A tryptophan, the only one in the target sequence, sat at the edge of a largely hydrophobic, mostly helical site. The target was a plant O-methyltransferase dimerisation domain-containing protein, possibly just one domain of it.

Target sequence: MTEADRTYMHLMIFKILSSTKGRVSVKQIHKAIEPNMRISIRSLQRYLNGLVTWGLVAKDGETPQGFTLTATAKLLFLDLAKGIEH

Starting minibinder, 70 residues: QSKKEIKDVVIGTAVMAIVELVEELGGDLEKLRKQPLKYVRKSIRKAKRQLPDVSEEEFEEALMEFLKSL

Modelled complex:
């Protein structure tokens, strides 16, 4: 996976999770990404699970598995925005 | 390369740098939250390694736009 692909993937994951009301499945994220980069659903799921490990994303244990931004991630992003204004 | 794609590349590079810092800190999000300016500056420094011709101010503007859209 190229640096450009990683950059695009990060952008799209966080844009989709922030702009969607409720939970988002890996299939929904994959559908949004695949026109511009090739990645398997399995690889994307592993990456999302990594974000869960870091506390940035939460999974809900449903079928299909849903993903959301954690409350702490939203607060972190707000704090970072305030830091830029400072 | 359209102006939207350039902005998206700058934003994506900055977001990727933030995630990498979170990983380096073992997911200790509260550490980043306690010193937001410090970790914004670290994030921009990481991002500039990928895009050295983008100014610090350009990264700050792009990141602010993205963070405010959340």
């Amino acid at each position: 996976m190229t640096e450009a692909d990683r950059t695009y993937m990060h952008l799209m994951i966080f844009k989709i999770l922030s702009s969607t009301k409720g939970r988002v499945s890996v299939k929904q994220i994959h559908k949004a990404i695949e026109p511009n980069m090739r990645i398997s659903i399995r690889s994307l799921q592993r990456y999302l699970n990594g974000l869960v490990t870091w506390g940035l994303v939460a999974k809900d244990g449903e079928t299909p598995q849903g993903f959301t931004l954690t409350a702490t991630a939203k607060l972190l992003f707000l704090d970072l925005a305030k830091g830029i204004e400072h | 390369q359209s102006k939207k794609e350039i902005k998206d590349v700058v934003i994506g590079t900055a977001v990727m740098a933030i995630v990498e810092l979170v990983e380096e800190l073992g997911g200790d999000l509260e550490k980043l939250r306690k010193q937001p300016l410090k970790y914004v500056r670290k994030s921009i420094r990481k991002a500039k390694r990928q895009l050295p011709d983008v100014s610090e101010e350009e990264f700050e503007e792009a990141l602010m736009e993205f963070l405010k859209s959340l």

Every structure here, and every gain, loss or tie, was computed rather than measured. At the start, binder helix 1 ran across target L11, F14 and H10 to reach that tryptophan, W54. Helices 2 and 3 covered the target's surface from T72 to I84, and helix 4 spanned its F14, F77 and A81. Swaps always refer to binder residues.

## Design 1: V15H/P36F

V15 in helix 1 rested on target F14, and P36 in helix 3 on target D79 and L80. In predicted binding, the advantage went to the starting design by a wide margin. The variant could not be placed reliably on the target. A polar ring at 15 or a bulky one at 36 may have disrupted the fit.

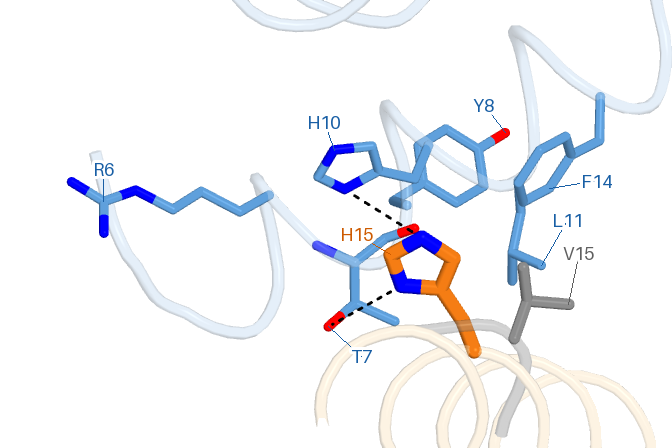
V15H, with the old side chain gray, the new one orange, and target residues including H10, L11 and F14 blue. Each close-up shows one of several predicted models, with close polar atoms joined by dashes; the description keeps to bonds found in a majority of the models.

## Design 2: E56D

E56, in helix 4, had no lasting contact with the target. The computed outcome for engagement was a large loss. D56 made none either, but elsewhere binder V15 and I18 reached target F77 while binder P36 left target L80. Aspartate is a poorer helix former, though the contacts do not explain so large a drop.

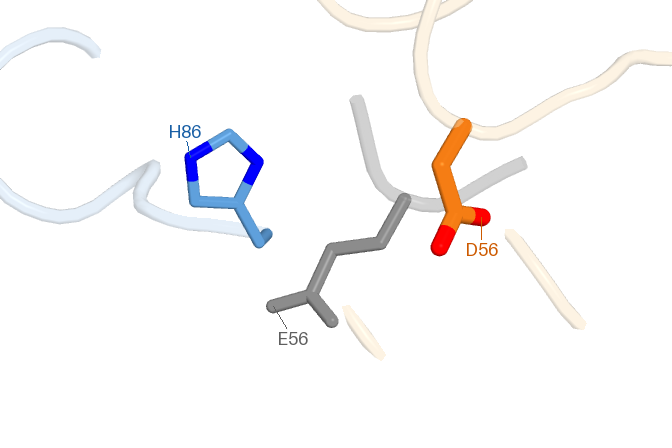
E56D and target H86, with the old binder superposed on the new pose.

## Design 3: K4G/G27A

K4 in helix 1 had no steady partner on the target, and loop residue G27 only grazed target W54. Against the running best, the pair was predicted to lose on binding. A27 did settle against the tryptophan, while binder K68 lost its salt bridge to target E85. Putting glycine into a helix, or taking it out of a loop, may have cost backbone stability.

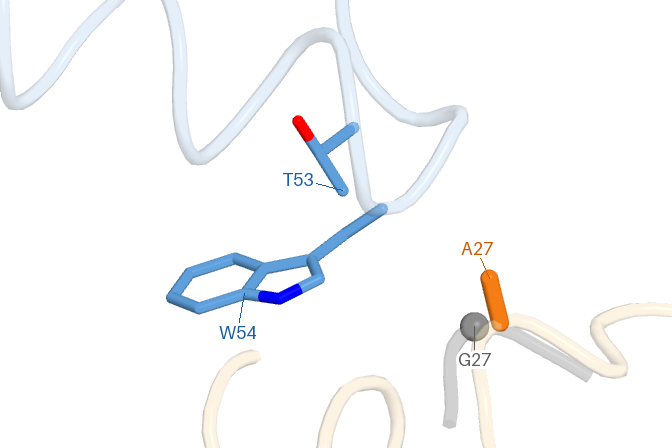
G27A beside target T53 and W54.

## Design 4: I18V/V40I

I18 in helix 1 touched target L80, and V40 in helix 3 touched target L80 and I84. Modelled binding strongly favored the running best. Both new side chains kept those partners, although binder V22 lost target L56 and the binder's K68 salt bridge opened. Packing around target L80 may be sensitive to a single methyl group.

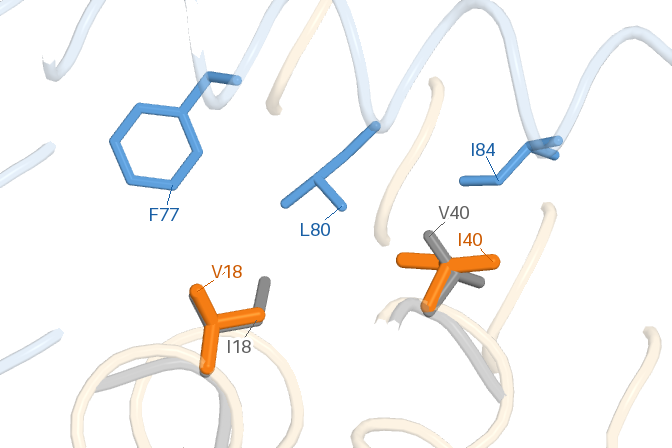
I18V and V40I around target F77, L80 and I84.

## Design 5: L29M/M64K

L29 in helix 2 lay against target G55, L56 and T72, and M64 in helix 4 against target A81, I84 and E85. The predicted result was essentially no change in engagement. M29 added target L76, and K64 gave up target A81. Both positions probably accept a long, flexible chain, though opposing effects could have cancelled.

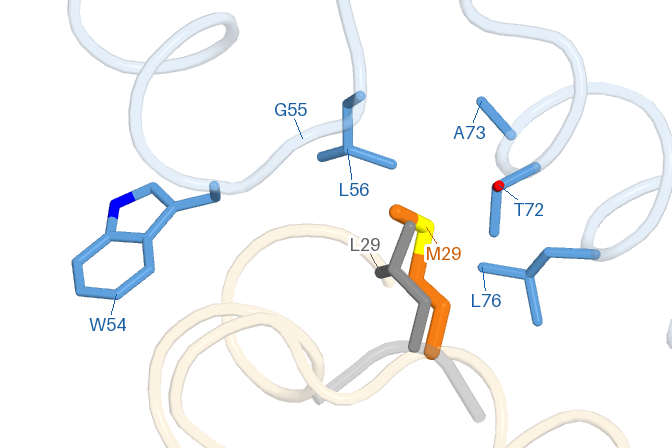
L29M among target G55, L56, T72 and L76.

## Design 6: I11M/V15I

In helix 1, I11 leaned on target L11 and V15 on target F14. The pair was a predicted win on binding and became the running best. M11 kept the leucine, and I15 now spanned target L11 and F14, plausibly filling that hydrophobic patch better. The binder's K68 salt bridge disappeared here too, so its loss alone is a poor explanation for the earlier setbacks.

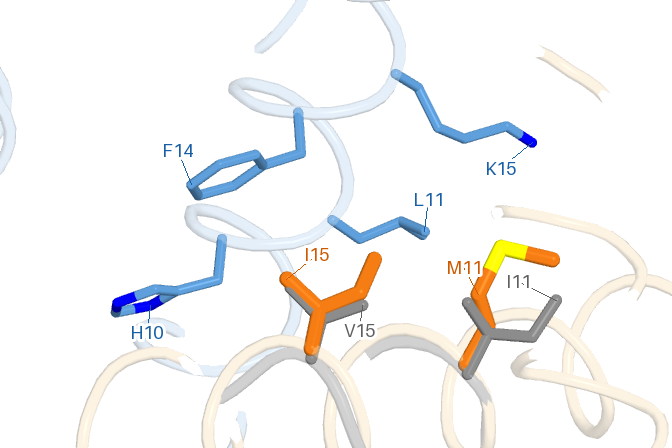
I11M and V15I facing target H10, L11, F14 and K15.

## Design 7: I18V/L32Q

Binder I18 met target L80, and L32 in helix 2 met target L76. On computed binding, the running best held a large advantage. V18 shifted to target L76 and F77, and Q32 stayed on that same leucine. A polar amide on a greasy surface is a plausible cost, but I18V had now featured in two large losses, and neither swap was tested alone.

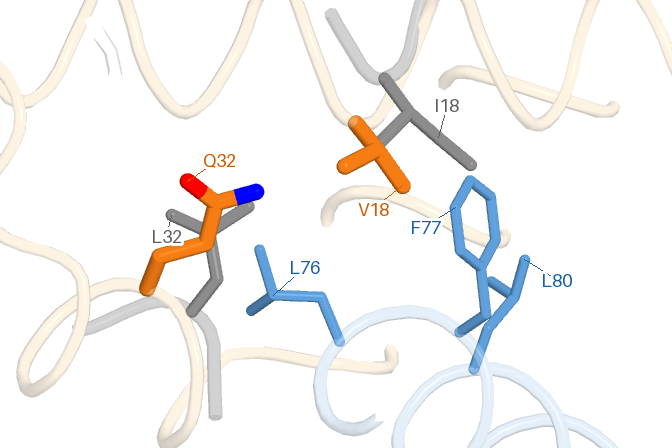
I18V and L32Q near target L76, F77 and L80.

## Design 8: D8N/L37E

D8 in helix 1 touched target L11 and formed a salt bridge with target K15, while L37 in helix 3 merely brushed target G83. The modelled outcome was an improvement in engagement, and both swaps were carried forward. N8 kept the leucine contact without the bridge. E37 lay against target G83 and H86 and hydrogen-bonded to the histidine. A polar partner may suit the target's C-terminus, although the credit cannot be divided.

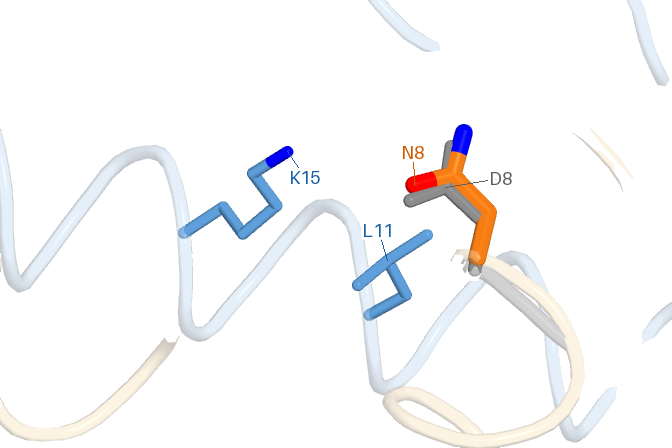
D8N beside target L11 and K15.

## Design 9: L67V

L67 in helix 4 sat on target F77 and A81. Against the running best, the swap won on predicted binding and was kept. V67 held both partners and added target L78, while binder L63 reached target L80 and binder L70 reached target K74. The shorter side chain probably let helix 4 settle more snugly along the target's last helix.

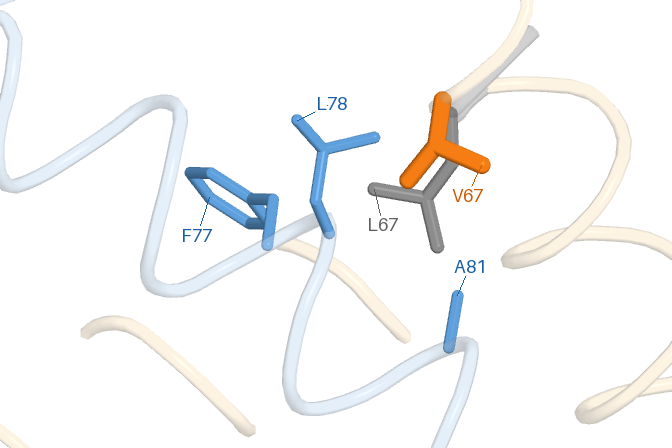
L67V against target F77, L78 and A81.

## Design 10: M16I/F66Y

M16 in helix 1 stretched along target R6, T7 and H10, and F66 in helix 4 contacted target F14, S18 and F77. The advantage in expected binding went to the running best. I16 kept the same partners, Y66 lost target S18, and binder I18 slipped off target L80. Either branching at 16 or a hydroxyl among the aromatic rings could have disturbed the packing.

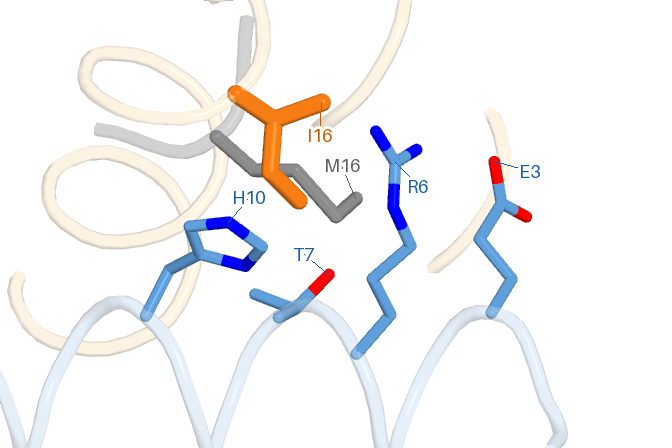
M16I alongside target E3, R6, T7 and H10.

## Design 11: I15V

This swap restored the starting valine where binder I15 touched target F14. The computed effect on engagement was a loss. V15 still met the ring, but binder M11, M16 and L63 lost target K15, T7 and L80, respectively. Made alone, the swap showed that isoleucine's extra methyl group mattered in the model, perhaps by setting how helix 1 was seated.

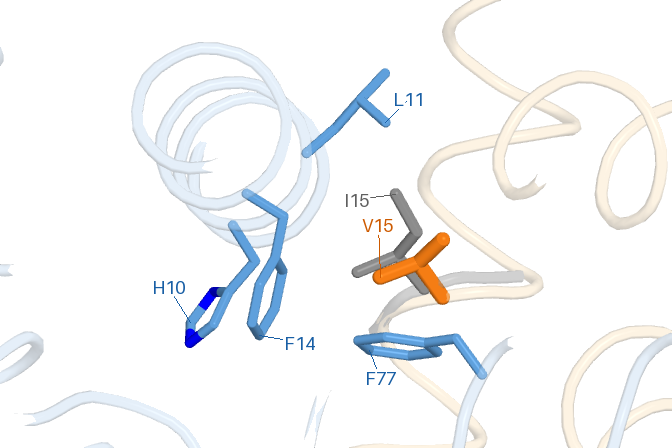
I15V among target H10, L11, F14 and F77.

## Design 12: M11D/E37N

Binder M11 lay across target L11 and K15, and binder E37 against target G83 and H86. The pair was predicted to lose heavily to the running best on binding. D11 only skimmed the leucine, and N37 only skimmed the glycine, with the histidine contact gone. Both replacements seem too short, and aspartate also brings charge to a hydrophobic neighbor.

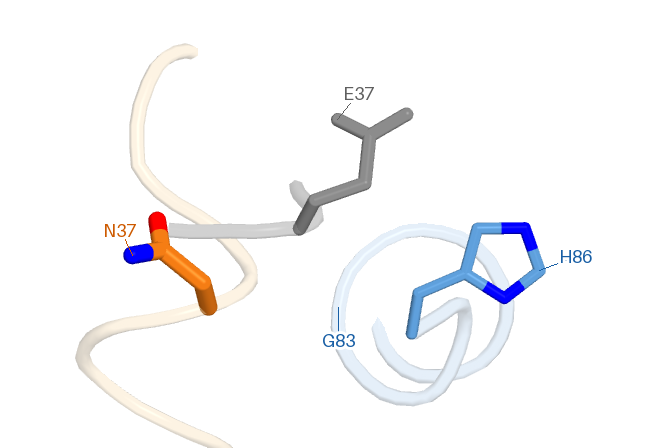
E37N near target G83 and H86.

## Design 13: M11A/M16T

Binder M11 covered target L11 and K15, and binder M16 covered target R6, T7 and H10. Predicted binding favored the running best. A11 hardly reached the leucine, and T16 kept only the histidine, to which it made a hydrogen bond. That bond apparently could not repay the surface the long side chains had covered.

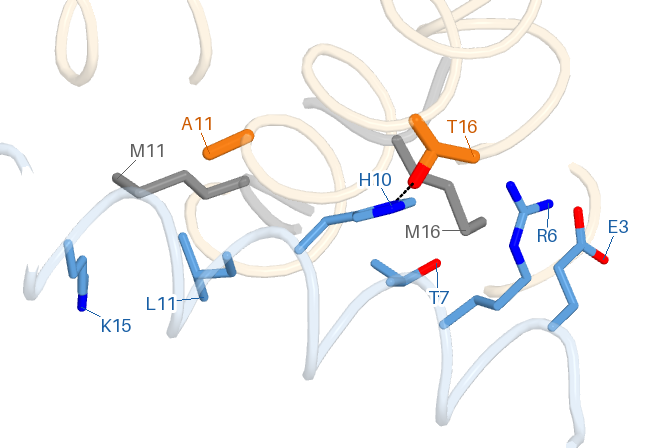
M11A and M16T opposite target R6, T7, H10, L11 and K15.

## Design 14: L29M/M64K

This pair returned on the newer background, where binder L29 touched target G55, L56 and T72, and binder M64 touched target A81 and I84. Modelled engagement was again about unchanged. M29 added target A73 and L76, while K64 traded target A81 for a salt bridge with target E85. A bridge at the rim probably earns little because water competes for both charges.

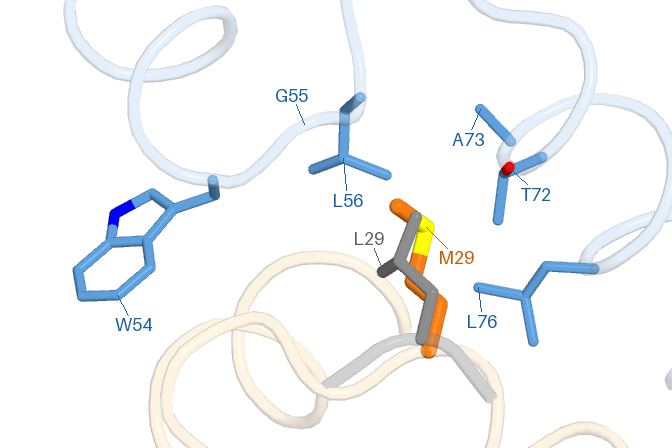
L29M beside target L56, T72, A73 and L76.

## Design 15: G12T/I15L

G12 in helix 1 lay just within reach of target T7, H10 and L11, and binder I15 rested on target F14. Against the running best, the variant lost badly on computed binding. T12 pressed against those neighbors and L15 added target F77, but binder M11 and V19 lost target L11 and H10, respectively. Threonine may have wedged the helices apart, or leucine may have fitted less well.

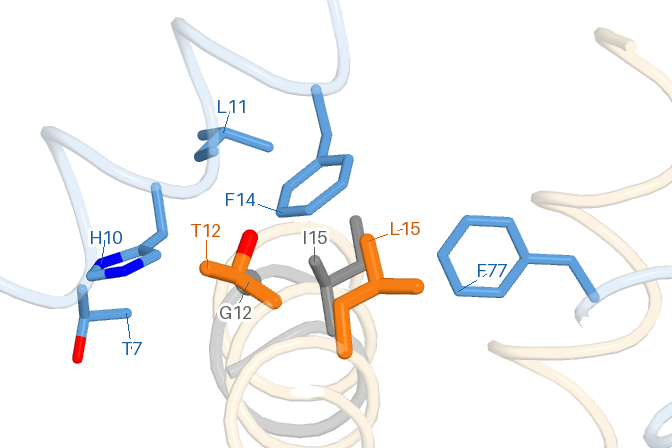
G12T and I15L facing target T7, H10, L11, F14 and F77.

## Design 16: E37F/M64W

Binder E37 contacted target G83 and H86, and binder M64 contacted target A81 and I84. The predicted binding advantage lay with the running best, and it was large. F37 lost the histidine, W64 added target E85, and binder P36 came away from target L80. The big rings may have crowded the target's C-terminal end.

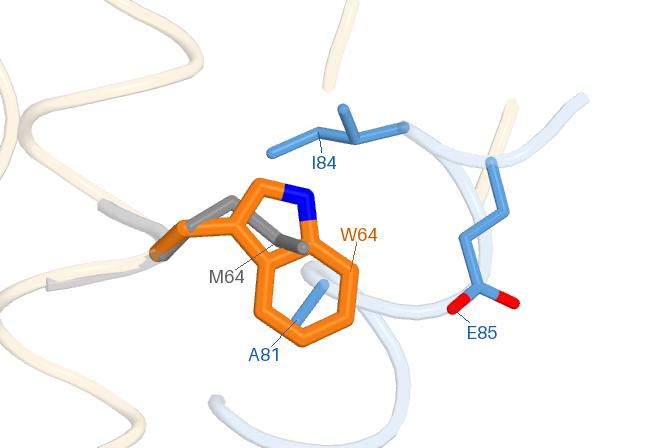
M64W against target A81, I84 and E85.

## Design 17: M11K

Binder M11 spanned target L11 and K15. The expected outcome for engagement was no real change, and methionine stayed. K11 kept the leucine contact and let go of the target lysine. Its aliphatic stem can probably stand in for methionine, leaving the charged tip in solvent.

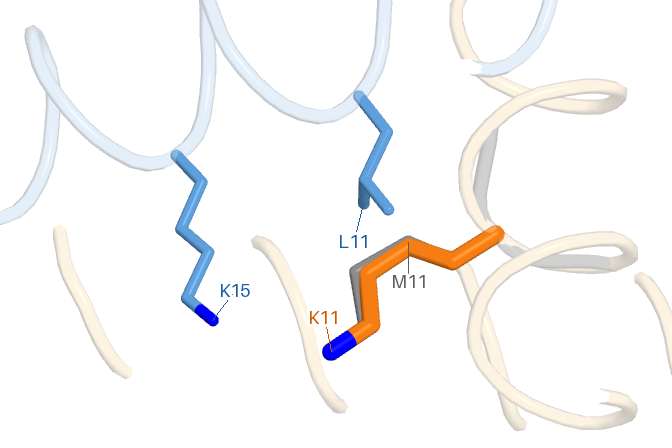
M11K beside target L11 and K15.

## Design 18: E23M/Q50H

E23 in helix 1 lay against target W54, and Q50 in helix 3 made only glancing contact with target E3. The pair tied with the running best on predicted binding and was not kept. M23 stayed on the tryptophan, and H50 gained packing and a hydrogen bond with the target glutamate. These peripheral contacts may be too exposed to contribute much.

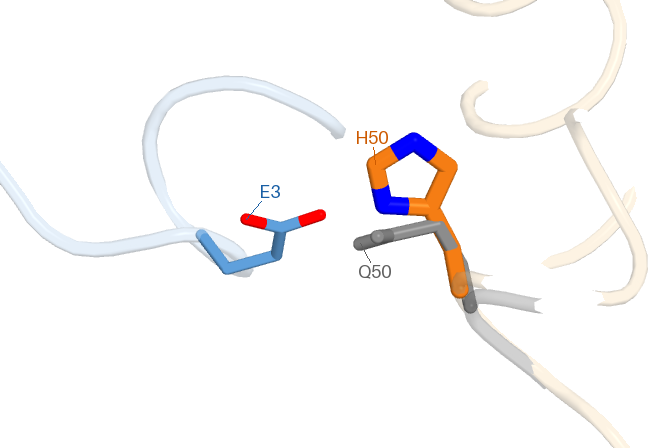
Q50H next to target E3.

## Design 19: M11G/V40K

Binder M11 touched target L11 and K15, and binder V40 nestled among target L80, G83 and I84. In modelled binding, the running best came out ahead. G11 had no lasting contact, and K40 only brushed the valine's former partners. Stripping one hydrophobic contact and putting charge into another could each explain the loss.

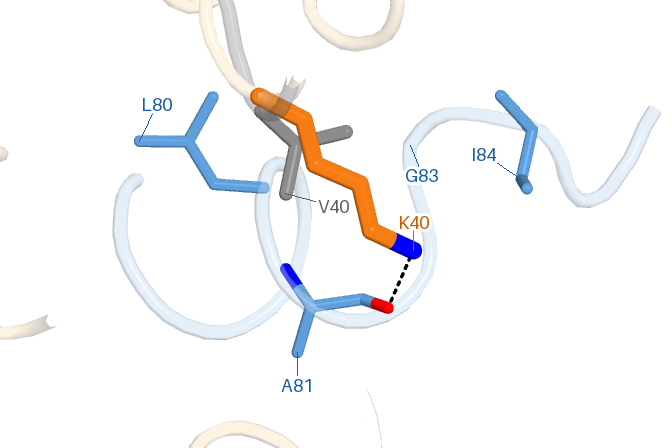
V40K near target L80, A81, G83 and I84.

## What the target wants

The overall best was design 9, which carried D8N/I11M/V15I/L37E/L67V. It was predicted to bind far better than the start, with a confidently modelled interface.

Final sequence: QSKKEIKNVVMGTAIMAIVELVEELGGDLEKLRKQPEKYVRKSIRKAKRQLPDVSEEEFEEALMEFVKSL

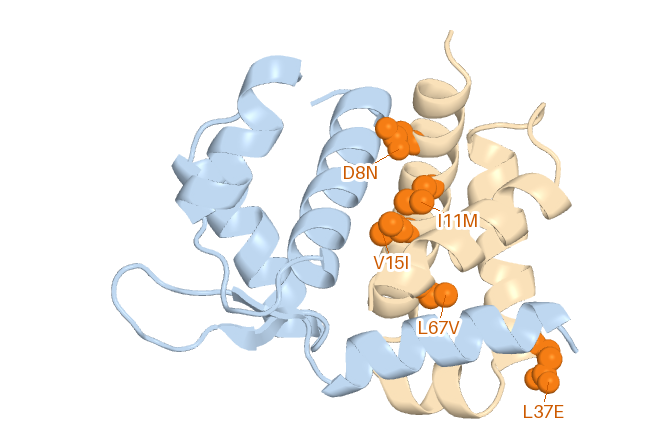
The final complex, with the target pale blue, the binder pale orange, and side chains that differ from the start as orange spheres.

The predictions favor closely fitted hydrophobic side chains over target F14, F77 and L80. The firmest evidence, from single swaps, supports isoleucine over valine at binder position 15 and valine over leucine at 67. Paired swaps suggest keeping binder I18, L32, P36, V40 and F66 around that core.

Along the target's first helix, the models favor reach at binder positions 11 and 16: methionine at both, with lysine tolerated at 11. Glycine at 12 appears worth preserving. At the ends of the interface, binder N8 and E37 were favored together, the glutamate meeting target H86. Binder positions 23, 29, 50 and 64 tolerated some change without predicted gain, even with a new hydrogen bond or salt bridge.

Mostly on the evidence of paired swaps, the predictions argue against short side chains at binder position 11, polar or charged ones at 15, 32 and 40, and large rings at 36, 37 and 64. They also favor caution away from the interface, where merely shortening binder E56 to aspartate brought a large predicted loss.